Engineer: The target is the CRISPR-associated exonuclease Cas4 from Thermotoga.

Target sequence: MKELDYYPPRITGTMVAYYRICKRKLWFFYHGLDMEQITPTVDVIIGRILSLKSFPREKMKEFQIDDSVIDFIKFRNQVIVHEIKKSKKFEEAHIWQIKYYIFLLRKHGIEVHQGVIHYPKSMRKIDVSYKPEDELMIKEALEGIKNVVTERTPPPAIKKSFCKKCSYYELCYI

Starting minibinder sequence: QEEEEEEEESLEELEELLRRFERFIRRVGNRRRRRRFRRLGRRIRRNGRRRDTSLEGFRRLANILRYILRENEERQ

Co-folded model of the target and the binder:
């Protein structure tokens, strides 16, 4: 089995989402304020999926990955990634996050072309198709993330209305 | 063994930065800011004491402390 390459530094799905929301938040997150659920969740789950090729299971349910609960549902000859989110706020970031998980699964030989994001509170779901151009876009985002988090200082504040609810607000707007 | 030595050195650096941070906190006049910085310091200390904290983890914690110290010492 090929060694997982998360790019040094290690990049989680939450980091991909934050990169789309606020690069300064990404920097603070990476540098030590929420390190708990990062290791080794994605690697362990990919390893388990690969090891289950010999089992006739239709579902692998309720994996806690980053800030999400993920279901992997086998359908015909492929896996469909289901991600459950509490709020549809930052929907674009959630789409990037699920595409990153699909990217990682595909890099390990798992047949995945679709994901579904569920927002139970609003009773909504979004179908996400993984297309060839998404692989390039994800690789570019991973390089951008690397460039942000390897800097010794955070990027400038973005001054958005949602900043007031950000857990790092006092580091940005003292 | 080499990795273990580098991790010990990184932990020592983190502890020194935390001591500097605690001295800085005592000089913060604003009660709300002081409370928030104390909370941050406790989180960093807790994360640095975890047995699974890697060399990269120590570097990350040190970077945010260095940033905070530089920004606030220059403003004071």
């Amino acid at each position: 089995m090929k060694e997982l390459d998360y790019y040094p530094p290690r990049i989680t799905g939450t980091m991909v989402a934050y990169y789309r929301i606020c690069k300064r938040k990404l920097w603070f997150f990476y540098h030590g304020l929420d390190m708990e659920q990062i290791t080794p969740t994605v690697d362990v789950i990919i390893g388990r999926i690969l090891s289950l090729k010999s089992f006739p299971r239709e579902k692998m349910k309720e994996f806690q990955i980053d800030d999400s609960v993920i279901d992997f549902i086998k359908f015909r000859n492929q896996v469909i990634v289901h991600e459950i989110k509490k709020s549809k706020k930052f929907e674009e970031a959630h789409i990037w996050q699920i595409k990153y998980y699909i990217f990682l699964l595909r890099k390990h030989g798992i047949e995945v072309h679709q994901g579904v994001i569920h927002y139970p509170k609003s009773m909504r779901k979004i179908d996400v198709s993984y297309k060839p151009e998404d692989e390039l876009m994800i690789k570019e985002a991973l390089e951008g993330i690397k460039n942000v988090v390897t800097e010794r200082t955070p990027p400038p504040a973005i001054k958005k209305s949602f900043c007031k609810k950000c857990s790092y607000y006092e580091l940005c707007y003292i | 063994q080499e990795e273990e030595e580098e991790e010990e050195e990184s932990l020592e650096e983190l502890e020194e930065l935390l001591r500097r941070f605690e001295r800085f906190i005592r000089r913060v006049g604003n009660r709300r800011r002081r409370r928030r910085f104390r909370r941050l310091g406790r989180r960093i200390r807790r994360n640095g004491r975890r047995r699974d904290t890697s060399l990269e983890g120590f570097r990350r914690l040190a970077n945010i402390l260095r940033y905070i110290l530089r920004e606030n010492e220059e403003r004071q």

Analyst: All structures and outcomes here are predictions of how well the interface forms, and none has experimental support.

Engineer: What do E56F and R60M do to the binder?

Analyst: The pair is computed to be unfavorable. In the parent sequence, both helix 3 residues hydrogen-bond to target Y30, and R60 also lies against target Y30 and H31. Neither replacement can make those bonds, which may be why the mutant has no reliable binding pose.

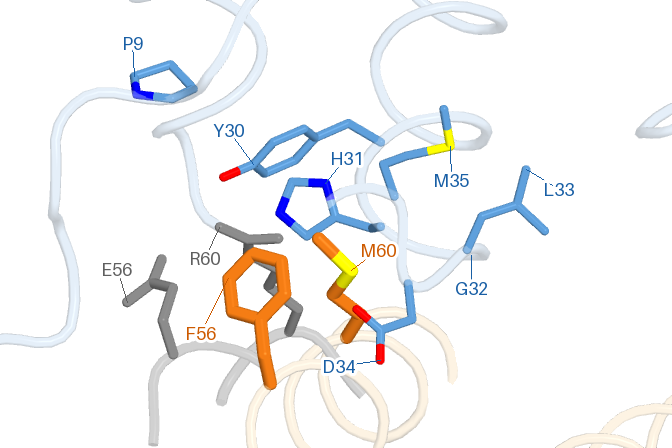
R60M and E56F near target Y30 and H31, with old side chains in gray, new ones in orange and target residues in blue. These views use one predicted model apiece and draw its polar contacts as dashes; the text goes by what most predictions agree on, which may be fewer bonds.

Engineer: How about R33F with N63V?

Analyst: This mutant is computed to be unfavorable, and its placement is uncertain. Binder R33, in helix 2, originally touches target I174, while N63, in helix 3, hydrogen-bonds to target H31. Both sites become nonpolar at once, so neither can be singled out.

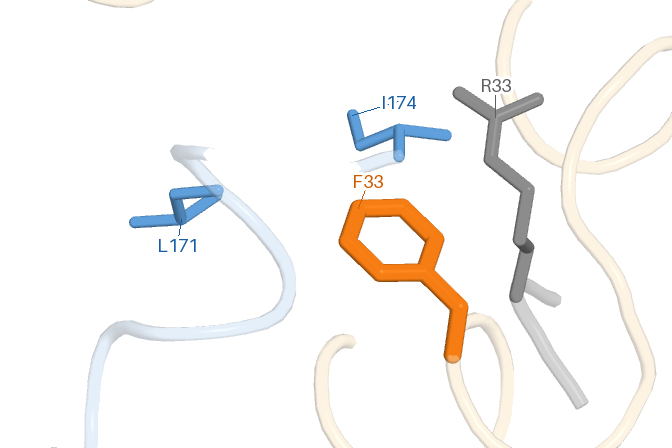
R33F beside target L171 and I174, overlaid on the parent's pose.

Engineer: And R60K with Y67L?

Analyst: Together they are computed to be unfavorable, with no dependable pose. Lysine keeps the charge of binder R60 but has less reach. Leucine lacks the hydroxyl that Y67, in helix 3, offers target R24, and the ring it lays against target F28 and P154. Either loss could matter.

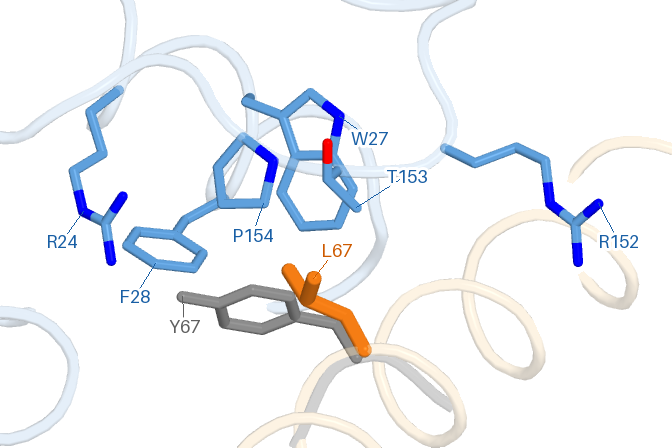
Y67L near target R24, F28 and P154, overlaid on the parent's pose.

Engineer: What happens with R43Y and I68T?

Analyst: The combination is computed to be unfavorable and cannot be placed with confidence. Binder R43, in helix 2, only grazes target L33, whereas I68, in helix 3, rests on target L171. A smaller, polar threonine may suit that leucine poorly, though the tyrosine could also be responsible.

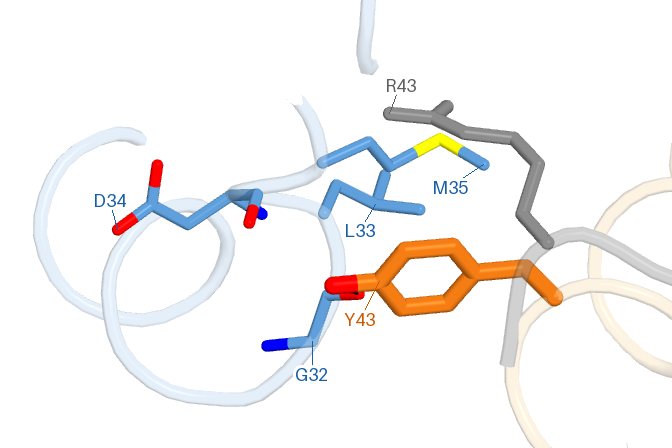
R43Y near target L33 and M35.

Engineer: What about R60Q alone?

Analyst: By itself it is computed to be unfavorable, again without a trustworthy pose. Since methionine and lysine also appear in losing mutants, I infer that arginine's long chain and flat, hydrogen-bonding tip particularly suit target Y30 and H31.

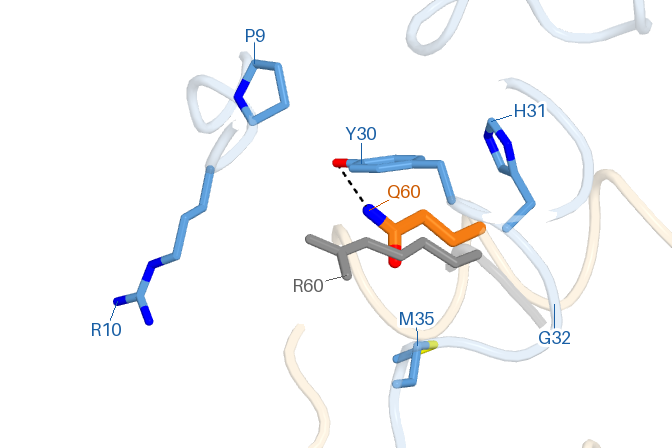
R60Q near target Y30 and H31.

Engineer: How do R36Q and I64L fare?

Analyst: They are computed to be favorable, and this mutant becomes the parent sequence. Binder Q36, in helix 2, touches target E170 as the arginine did. In helix 3, I64 lay against target W27 and L33, while L64 meets target F28 and H31. Leucine's shape and greater helix preference may help, but the two mutations share the result.

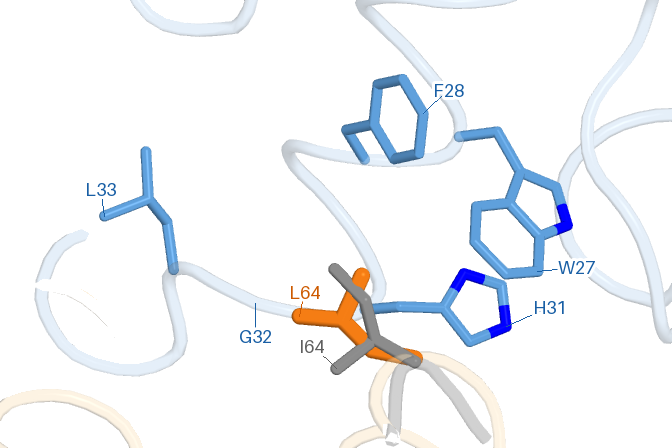
I64L among target W27, F28, H31 and L33.

Engineer: What comes of E56L with R75K?

Analyst: The effect is computed to be neutral, so the parent sequence stays. Binder E56 now only brushes target Y30, and leucine finds no lasting partner. Near the end of helix 3, lysine makes a fainter contact with target I174 than R75 does. Both positions seem peripheral here.

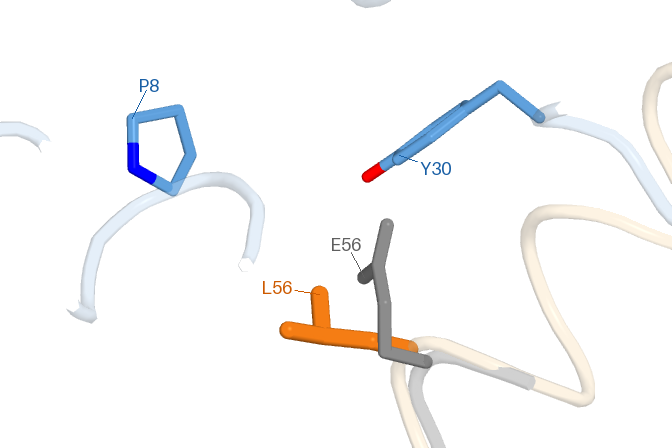
E56L near target P8 and Y30.

Engineer: And Q36N?

Analyst: It is computed to be neutral and is not kept. The shorter amide still touches target E170, which binder R33 now contacts too. Either amide appears to serve.

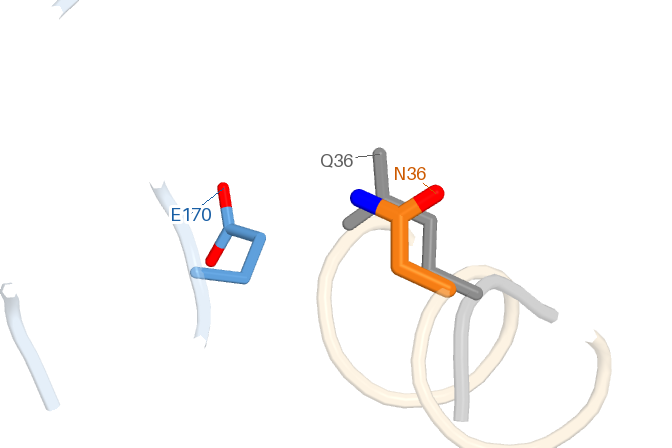
Q36N beside target E170.

Engineer: What about N47Q with E56I?

Analyst: That pairing is computed to be unfavorable. Binder residue 47, in helix 2, touches target M35 both before and after, while I56 exchanges a faint contact with target Y30 for one with target Y7. These contacts do not explain the decline.

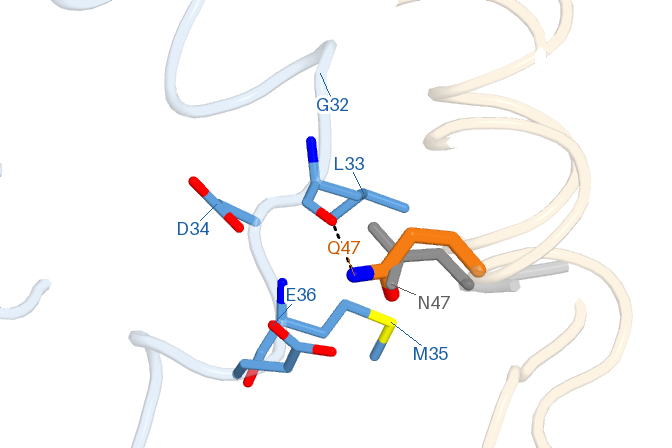
N47Q near target G32 and M35.

Engineer: What does R33H do?

Analyst: It is computed to be strongly unfavorable, leaving no credible pose. Binder R33 reaches I174, the last residue of the target chain. Histidine is shorter and mostly uncharged, and phenylalanine here was also part of a losing mutant, so this spot probably wants a long, flexible, positive side chain.

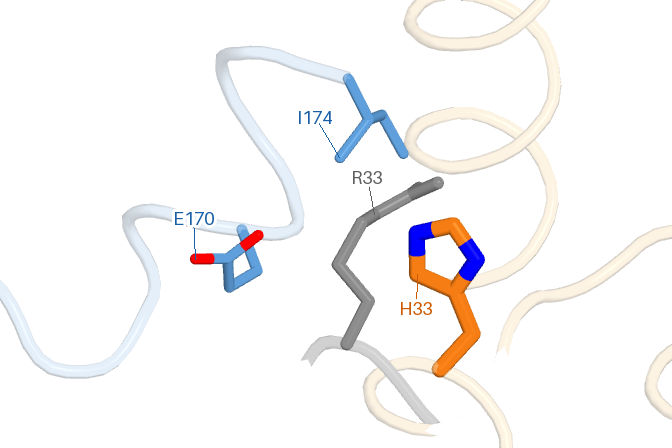
R33H near target E170 and I174, overlaid on the parent's pose.

Engineer: And N63V on its own?

Analyst: This mutation is computed to be favorable and joins the parent sequence. Binder N63 by now touches target H31 without a hydrogen bond, whereas valine contacts target W27, H31 and R152. Binder F37 also picks up target I174 as R75 lets go. A compact nonpolar group seems to suit these rings. Its earlier loss may reflect the accompanying R33F or the different parent.

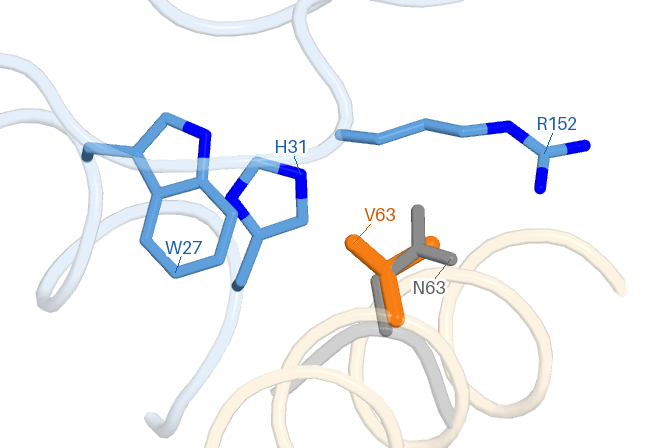
N63V among target W27, H31 and R152.

Engineer: How does L64F fare?

Analyst: The swap is computed to be unfavorable. Phenylalanine keeps leucine's contacts with target F28 and H31 and adds target G32 and L171, but binder E56 loses a hydrogen bond it makes to target Y30 in the current parent. The ring may be too bulky for the helix to sit well, despite touching more residues.

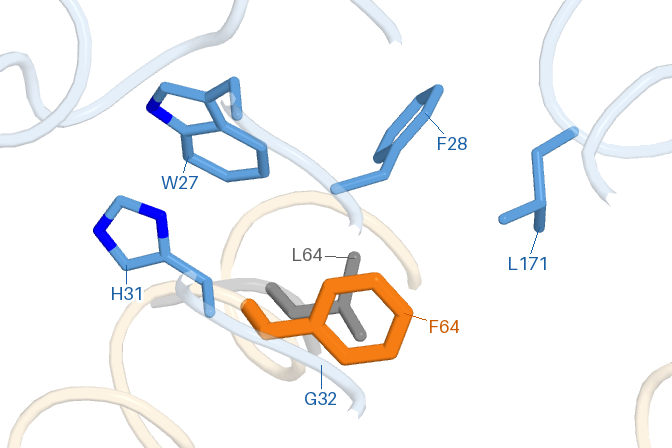
L64F among target F28, H31, G32 and L171.

Engineer: What about L64N with Y67R?

Analyst: These are computed to be unfavorable, and the binder adopts a different pose. Its N64 touches target W27 in place of F28 and H31. Its Y67 had bonded to target R24 and covered W27, F28, T153 and P154, of which arginine retains only T153. Polar replacements probably match this largely nonpolar patch poorly.

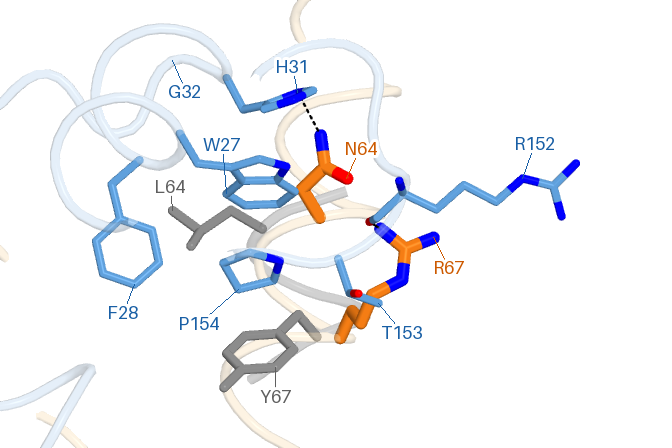
Y67R and L64N near target W27, F28, T153 and P154.

Engineer: And R43Y with R50Y?

Analyst: The double mutant is computed to be unfavorable, with a shifted pose. Binder residue 43 moves from target L33 to M35. Binder R50, in a loop, had hydrogen-bonded to the backbone of target E36, but tyrosine holds no stable contact. Binder R32 gains a salt bridge to target E170, while L40 leaves target L171 and N47 loses its bond to the target G32 backbone. Those losses apparently outweigh the gain.

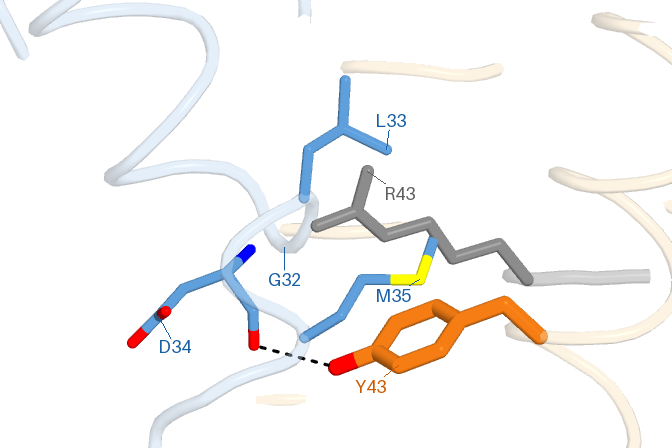
R43Y near target L33 and M35.

Engineer: What do N47Q and Y67W do?

Analyst: They are computed to be favorable, and both are kept. Binder Q47 preserves the bond to the target G32 backbone and fits more closely against that residue. W67 gives up tyrosine's bond to target R24 but keeps W27, F28, T153 and P154 and adds I174. Binder R33 gains a bond to the target I174 backbone, L64 shifts from target F28 and H31 to W27 and L171, and E56 loses its bond to target Y30. The larger ring plausibly fills the patch better, though its effect cannot be separated from the glutamine's.

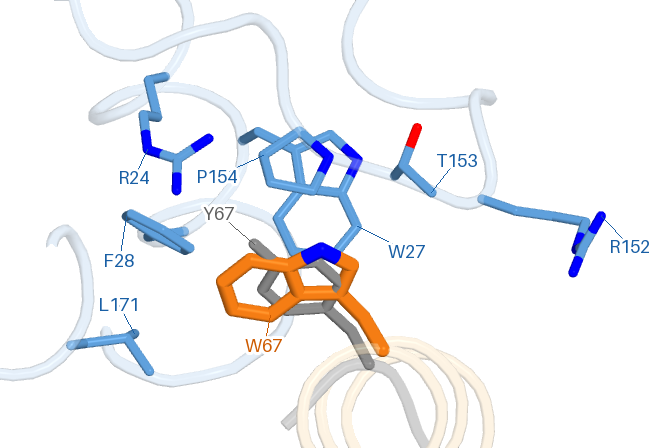
Y67W among target R24, W27, F28, T153 and P154.

Engineer: Which design is best overall?

Analyst: That last mutant, carrying R36Q, N47Q, N63V, I64L and Y67W. It is computed to be far more favorable than the start, with a confidently predicted interface.

Final sequence: QEEEEEEEESLEELEELLRRFERFIRRVGNRRRRRQFRRLGRRIRRQGRRRDTSLEGFRRLAVLLRWILRENEERQ

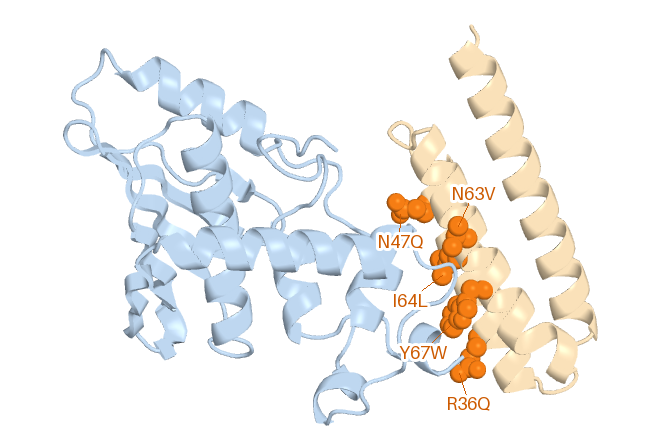
The final complex, with the target in pale blue, the binder in pale orange and side chains that differ from the start as orange spheres.

Engineer: So what does this target want from a binder?

Analyst: The predictions favor a nonpolar face on binder helix 3: compact valine at 63, leucine at 64 and a large aromatic at 67, covering the target's surface around W27, F28, H31 and P154. Binder L40 and I68 meet target L171, and F37 meets target I174.

Around that core, they favor binder arginines at 60, for target Y30 and H31, and at 33, for target I174. An amide at 47 bonds to the target G32 backbone, and R39 forms a salt bridge with target E170. Binder positions 36 and 75 look more tolerant.

They argue against replacing R33 or R60 and against phenylalanine at 64. Less certainly, since those mutations come in pairs, they disfavor polar residues at 64 and 68, losing the ring at 67, and tyrosine at 43 or 50.